Mutating a nanobody against a DUF3224 domain-containing protein

The starting design is a nanobody (VHH) of 112 residues with no settled position on its target, a DUF3224 domain-containing protein from Actinomycetota. All structures and effects described here come from comparing predicted interfaces, and none is measured.

Target sequence: MPSLAKSSFTIDNRDNTPVEWNGGPMTRARWTKTFTGELTGTSVVELILLGPDGDGPAIYLGVERFDCELAGRKGGFLLIHSASMLGEAHEASWTIVPGSGTGELAGLSGRGEITPEHDLILHYDLEE

Starting nanobody: EVQLVESGGGLVQAGGSLRLSCVASGITYGLAWMAWYRQPPGNERDWVATIAGGSTDYADSVKGRFTVSRDNAKNTLYLQMNSLEPEDTATYYCWDKLMDIWGQGTLVTVSS

Here is the predicted structure of the unmutated complex.
């Protein structure tokens, strides 16, 4: 059964750059975060935020690199953020990139959720 | 810099109405995915309403009484609150999903 870890975070810096994009308004962003709770540490996320041109879709894509301690194990991993929305249709996922675990987190896999309250909820497996 | 600023709160008698505004600045993609939350005194922040693309959704406690809308030309999100009850007393916040940012809130007090 996958393990569960709940953590809270702050966004310590939002570095946002508007860019020209022929398919609607686009922002490149780099945010840094600090985590407390069952995962402790920091992360940096690189984001592409695409708003609609008129009634078109909105898109949220990111790669987040953690430097952390999880379940007493120190290391890092990558989390992919993927979300899109068009009208009532919306999808969102947060996936631990298989093979991205480092140090004592080698072999980490799973998925996450990020809430508006700035919680990170991980459902993970860590194999020896 | 991205900011959300709520306004329109105040004191209103039960059965009354208020319209809250949330003005966004520094956002270039429009108001594609936003929500209203509220925090009653001494309680946790509760979800009220979401607008996402062309769709809206509401908490059961406010359905039929509250309406979320937006004006992208003014970068403004609205919450029309009708038939207000004392239980609606709270600080109301807007939230932008794409930038993951909150406004500072506006206080609504509903007196009996």
């Amino acid at each position: 059964m996958p393990s569960l870890a709940k953590s809270s975070f702050t966004i310590d810096n939002r570095d946002n750059t508007p860019v020209e994009w022929n398919g609607g308004p686009m922002t490149r962003a780099r945010w840094t975060k600090t985590f407390t709770g069952e995962l402790t540490g920091t992360s940096v996320v690189e984001l592409i935020l695409l708003g609609p041109d008129g009634d078109g879709p909105a898109i949220y894509l990111g790669v987040e690199r953690f430097d952390c301690e999880l379940a007493g194990r120190k290391g890092g991993f990558l989390l992919i953020h993927s979300a899109s929305m068009l009208g009532e249709a919306h999808e969102a996922s947060w996936t631990i990139v298989p093979g991205s675990g480092t140090g004592e987190l080698a072999g980490l896999s799973g998925r996450g959720e990020i809430t508006p309250e700035h919680d990170l909820i991980l459902h993970y497996d860590l194999e020896e | 810099e991205v900011q959300l600023v709520e306004s329109g709160g105040g004191l209103v008698q039960a059965g009354g109405s208020l319209r809250l505004s949330c003005v966004a600045s520094g956002i270039t993609y429009g108001l594609a995915w936003m929500a209203w939350y509220r925090q009653p005194p001494g309680n946790e922040r509760d979800w009220v309403a979401t607008i996402a693309g062309g769709s809206t959704d509401y908490a059961d406690s406010v359905k039929g009484r509250f309406t979320v809308s937006r004006d992208n030309a003014k970068n403004t999100l609205y919450l029309q609150m009708n038939s207000l009850e004392p239980e609606d007393t709270a600080t109301y916040y807007c939230w932008d999903k794409l930038m993951d940012i909150w406004g500072q809130g506006t206080l609504v007090t509903v007196s009996s």

Residues are numbered sequentially along each chain, without an antibody numbering scheme. Every mutation is in the nanobody, and each mutant is compared with the parent sequence, meaning the best design up to that point.

1. T28→V in CDR1 is paired with D100→N in CDR3. Neither original residue has a partner that can be trusted. The mutant is inferior by the score, and the parent sequence stays. Removing a hydroxyl and a negative charge, with little change in size, leaves the nanobody's placement uncertain.

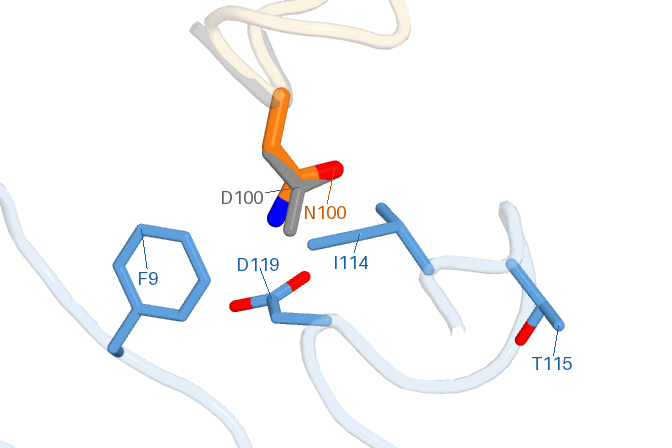
D100→N near target F9, I114, T115 and D119, with the old binder laid onto the new pose, the old side chain gray, the new one orange and target residues blue. Each close-up shows one of several predicted models, with close polar atoms joined by dashes; the text follows the consensus of the predictions, so the two can differ.

2. W33→V in CDR1 and W95→F in CDR3 shrink two tryptophans whose contacts are unknown. The pair is expected to hurt and is dropped. No dependable pose emerges, perhaps because smaller side chains offer less surface to bury.

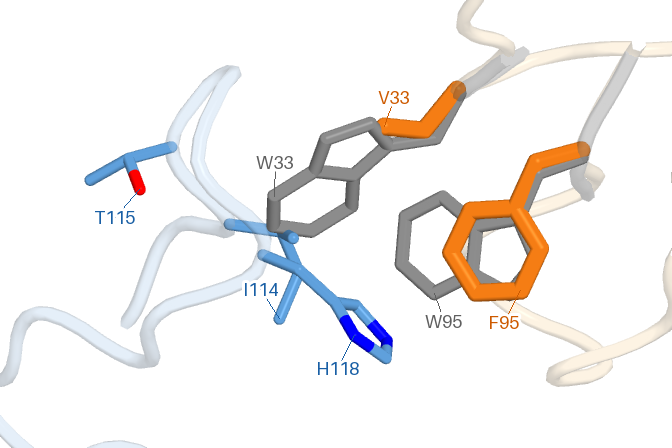
W33→V and W95→F with target I114, T115 and H118, the old binder overlaid on the new pose.

3. Y29→I removes a ring from CDR1, while G53→Y adds one to CDR2, both at sites without established partners. This mutant comes out behind in the prediction and is set aside. Moving aromatic bulk between the loops gives no clear docking position.

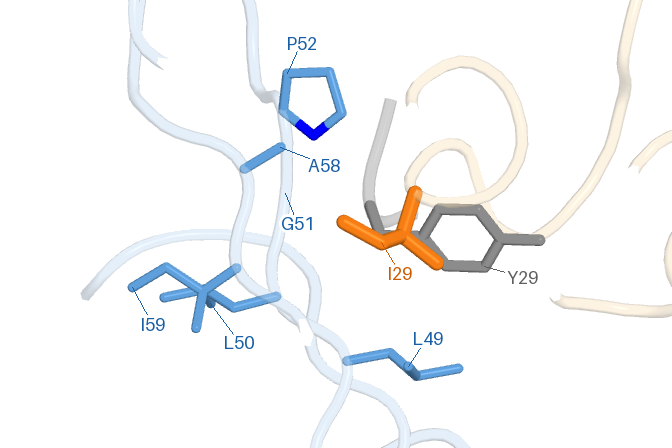
Y29→I beside target L49, A58 and I59, the old binder overlaid on the new pose.

4. A32→G in CDR1 accompanies G53→F in CDR2, and neither old residue can be placed on the target. Predicted affinity is lower, so neither is kept. Glycine generally loosens a backbone and phenylalanine adds nonpolar surface, but the complex is too uncertain to show which matters.

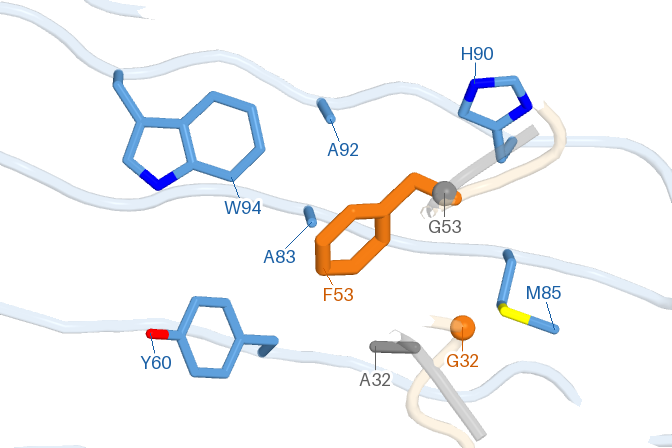
G53→F and A32→G near target Y60, M85, H90 and W94, the old binder overlaid on the new pose.

5. T28→V returns, now with A52→G in CDR2, again at sites with no assignable contacts. The combination is predicted to weaken binding and is discarded. The pose remains unresolved, and although both mutants carrying V28 trail, neither tests it alone.

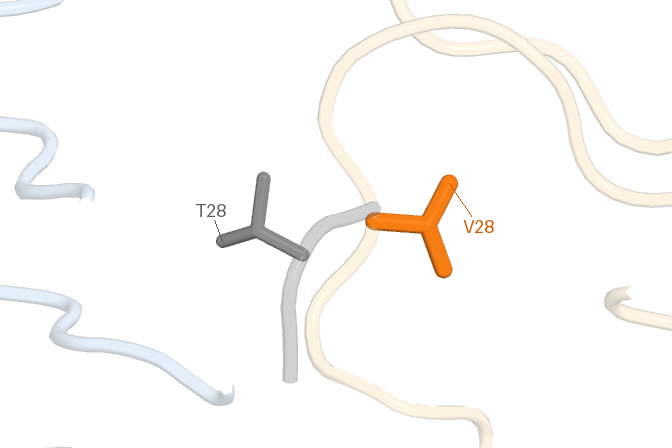
T28→V, with the old binder overlaid on the new pose and no target residue close enough to draw.

6. Y29→R and A32→V in CDR1 join G53→V in CDR2, replacing residues of unknown reach. The parent sequence remains superior by the score. A positive charge and two branched side chains supply no convincing interface.

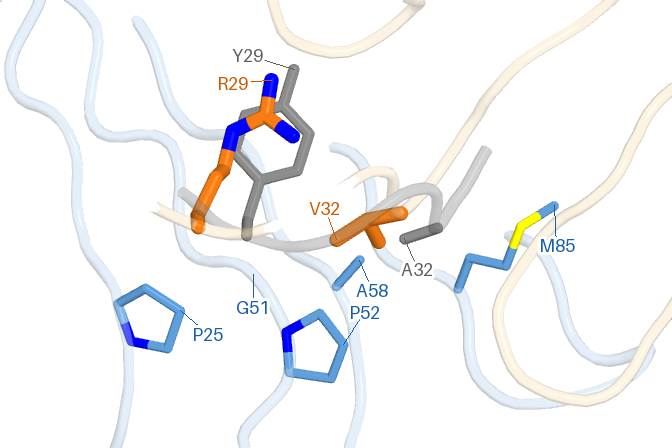
Y29→R and A32→V with target P25, G51, P52, A58 and M85.

7. Y29→E, A52→V and M99→P alter one residue in each CDR, none with a known partner. The trio is expected to hurt and is not retained. No credible contacts explain this, though proline does restrict CDR3 and removes a backbone hydrogen-bond donor.

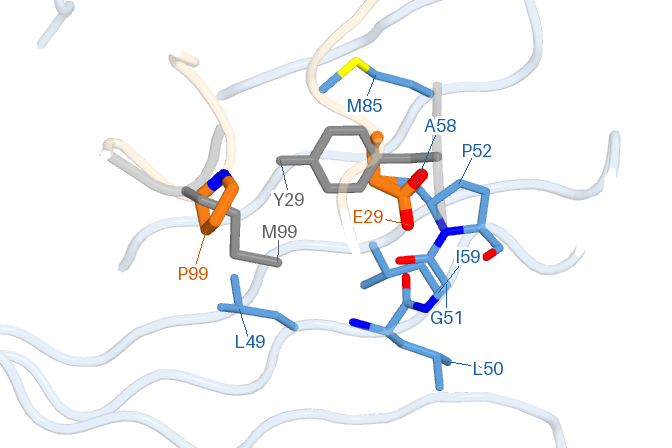
Y29→E and M99→P near target L49, I59 and M85, the old binder overlaid on the new pose.

8. K97→F and D100→V exchange two charged CDR3 residues, neither reliably placed, for nonpolar ones. Predicted affinity falls, leaving the parent sequence unchanged. The mutant still lacks a definite pose, so simply making this loop more hydrophobic seems insufficient.

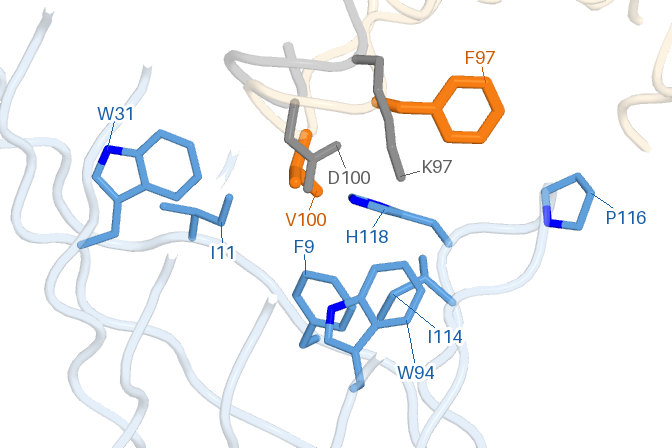
D100→V and K97→F with target F9, I11, W31, W94 and I114.

9. G53→E and S55→G change CDR2, whose position against the target is undetermined. The result is inferior by the score and is not carried forward. With the orientation still in doubt, neither the added charge nor the lost hydroxyl can be blamed.

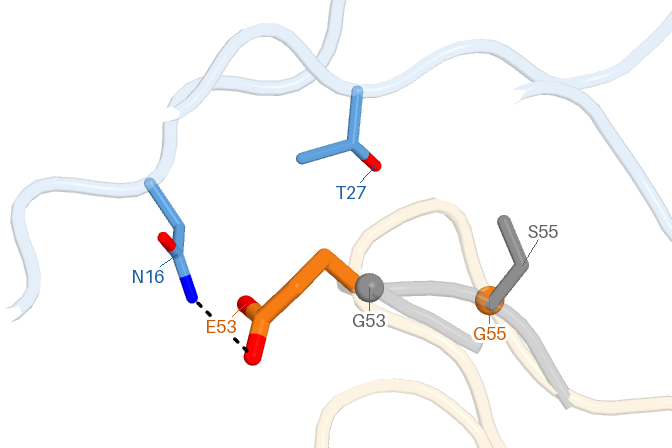
G53→E and S55→G near target N16 and T27, the old binder overlaid on the new pose.

10. W95→L, K97→W and D100→N shift a tryptophan along CDR3 and remove two charges, at positions with no firm contacts. The prediction puts this mutant behind, and it is dropped. The relocated ring finds no dependable seat on the target.

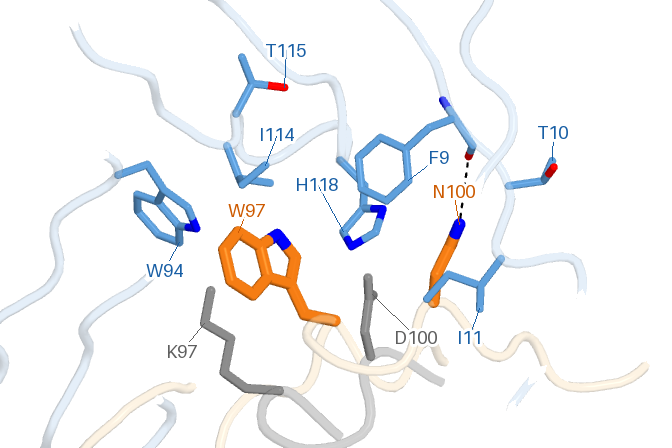
D100→N and K97→W with target F9, I11, W94, I114 and H118.

11. Y29→M in CDR1 and W95→Y in CDR3 replace two aromatic residues whose partners are unresolved. Binding is predicted to weaken, and the parent sequence stands. No trustworthy pose appears. Every mutant so far that alters either position trails, although always with other mutations present.

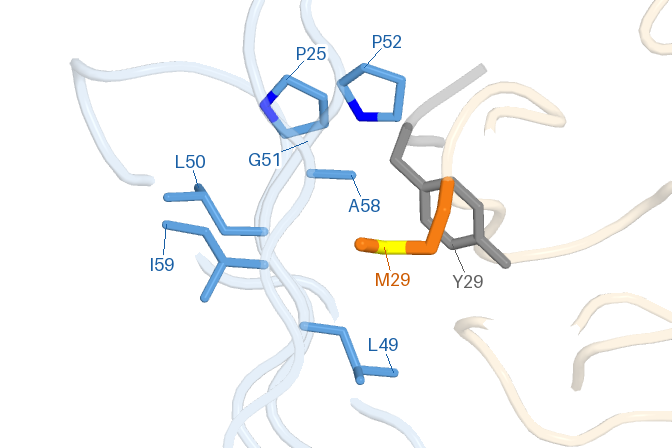
Y29→M beside target P25, L49, A58 and I59.

12. T28→W enlarges a CDR1 residue, and M99→I puts a branched side chain into CDR3. Neither original has defined contacts. The mutant comes out behind in the prediction and is discarded. Its placement is too doubtful to suggest a cause.

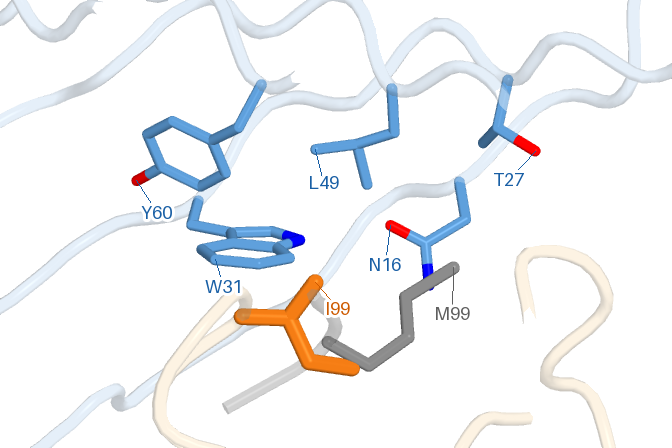
M99→I with target N16, T27, W31, L49 and Y60.

13. L98→F, M99→Q and D100→L rewrite three consecutive CDR3 residues, none with an established partner. Predicted affinity is far higher, and this becomes the parent sequence. The nanobody now has a defined position on the target's strands. Its F98 lies against target A58, I59, Y60 and M85. Q99 rests on target W31 and hydrogen-bonds to N16 through its side chain and to R14 through its backbone. L100 nestles among target F9, I11, W31 and I114, while its backbone bonds to R14 and H118.

The likely explanation is that two hydrophobic anchors flank a polar residue able to fix the loop's orientation. Leucine suits a nonpolar cluster where burying aspartate would be costly. However, valine at 100 gives no pose in mutant 8, so removing the charge is evidently not enough, and none of the three mutations can take sole credit.

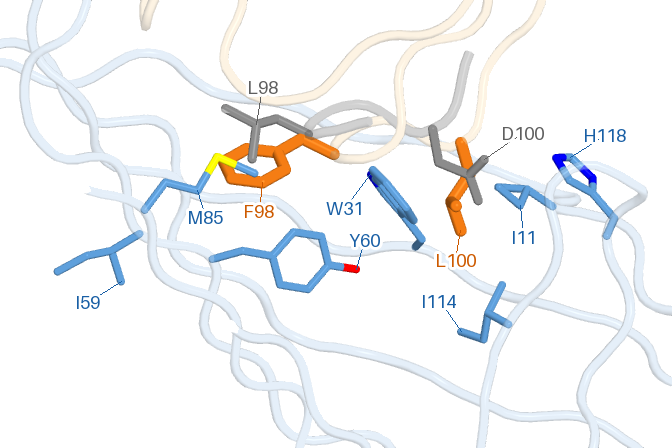
D100→L and L98→F among target I11, W31, I59, Y60, M85, I114 and H118.

14. A32→P in CDR1 is combined with G54→S in CDR2. In the parent sequence, A32 only grazes target A58 and M85, and G54 shares a backbone-to-backbone hydrogen bond with target G87. The pair is predicted to strengthen binding, and both mutations are carried forward. P32 now presses against target A58. S54 keeps the backbone bond, packs against G87 and adds side-chain bonds to the backbone of target G87 and E88. Elsewhere, nanobody V2 gains target R14, and F98 trades target A58 for L49. Proline may stiffen CDR1 while filling a small gap, and serine's short hydroxyl suits an exposed loop backbone, but their shares cannot be separated.

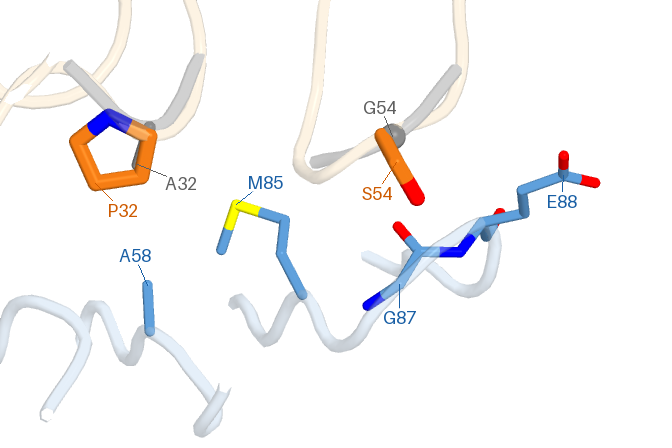
G54→S and A32→P with target A58, M85, G87 and E88.

15. T28→A and W33→F both trim CDR1. T28 brushes target P18, P25 and T27, whereas W33 spreads across target M85, H90, E91 and A92. This mutant is inferior by the score, so the parent sequence is kept. A28 packs against P18, but F33 retains only M85. The single ring probably cannot span the surface that tryptophan covers, although a cost from losing T28 is also possible.

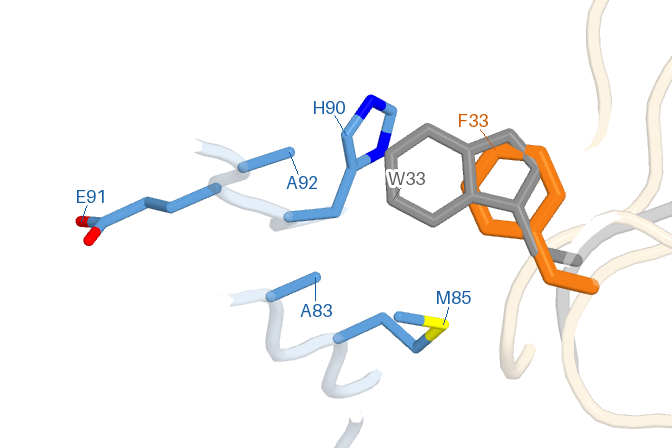
W33→F beside target A83, M85, H90, E91 and A92.

16. W33→I in CDR1 comes with L100→S in CDR3. W33 covers the target patch from M85 to A92 just described, and L100 packs among target F9, I11, W31 and I114, with a backbone bond to H118. The mutations are expected to hurt, and neither is adopted. I33 reaches only M85. S100 bonds to target R14 through its backbone and to H118 through both backbone and side chain, but loses the hydrophobic packing. Nanobody I101 meets target R14 as V2 leaves it, and S54 loses its packing and backbone-to-backbone bond with target G87. The added hydrogen bonds apparently cannot repay the loss of buried surface at two sites.

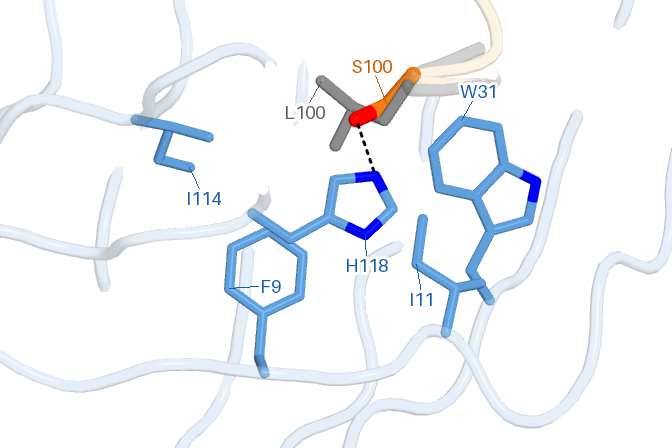
L100→S with target F9, I11, W31, I114 and H118.

17. A52→V in CDR2 is paired with K97→F in CDR3. A52 packs against target H90, while K97 lightly touches target Y60, W94 and I114. The mutant comes out ahead in the prediction and replaces the parent sequence. V52 reaches both M85 and H90 of the target, nanobody W95 gains target H118, and W33 gives up H90. Valine plausibly fills more of the space beside M85. F97 merely skims target Y60, so its contacts explain little, and neither mutation is isolated. Each also appears in an earlier, inferior mutant (7 and 8), suggesting that their value depends on the surrounding sequence.

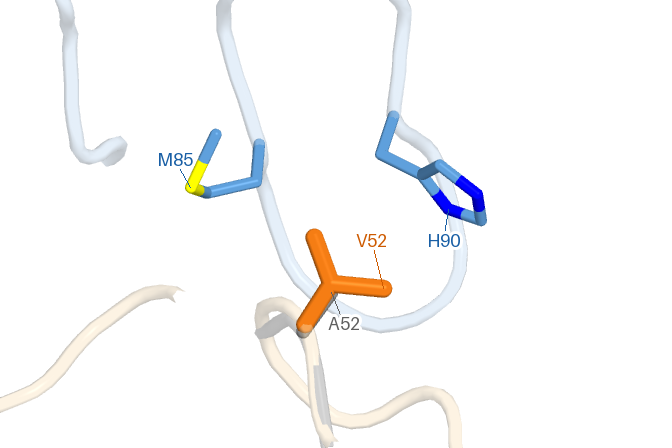
A52→V beside target M85 and H90.

The best design overall is mutant 17, which carries A32→P, A52→V, G54→S, K97→F, L98→F, M99→Q and D100→L. It is far superior to the start by the score, and its interface is predicted with confidence.

Final nanobody: EVQLVESGGGLVQAGGSLRLSCVASGITYGLPWMAWYRQPPGNERDWVATIVGSSTDYADSVKGRFTVSRDNAKNTLYLQMNSLEPEDTATYYCWDFFQLIWGQGTLVTVSS

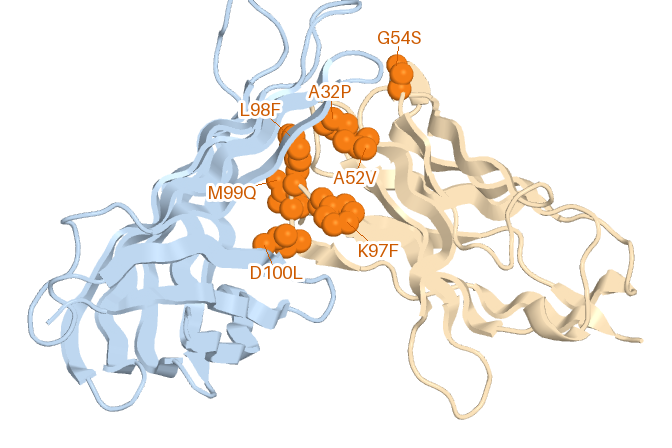
The whole final complex, with the target pale blue, the nanobody pale orange and side chains that differ from the start as orange spheres.

Against this target, the predictions favor a CDR3 that presents a hydrophobic, polar, hydrophobic pattern to the strands. Position 98 suits an aromatic ring against target L49, I59, Y60 and M85. Position 99 suits an amide that bonds to target R14 and N16 while lying on W31. Position 100 suits a leucine-sized nonpolar side chain among target F9, I11, W31 and I114, with its backbone bonded to H118.

Around that core, the favored design surrounds target M85 with a compact proline at 32, a broad tryptophan at 33 and a valine at 52, which also reach A58, A92 and H90, respectively. A small residue at 54 pairs its backbone with target G87, though the serine's side-chain bonds do not persist in the final model. The nanobody's original aromatics complete the interface: Y29 lies on target P25, T27 and L49, while W95 and the framework residues Y37 and W102 gather around target P116.

The predictions disfavor shrinking W33, placing a small polar residue at 100, and adding hydrophobic bulk without regard to position. Because every mutant combines mutations, these preferences are firmer for the combinations than for any single residue.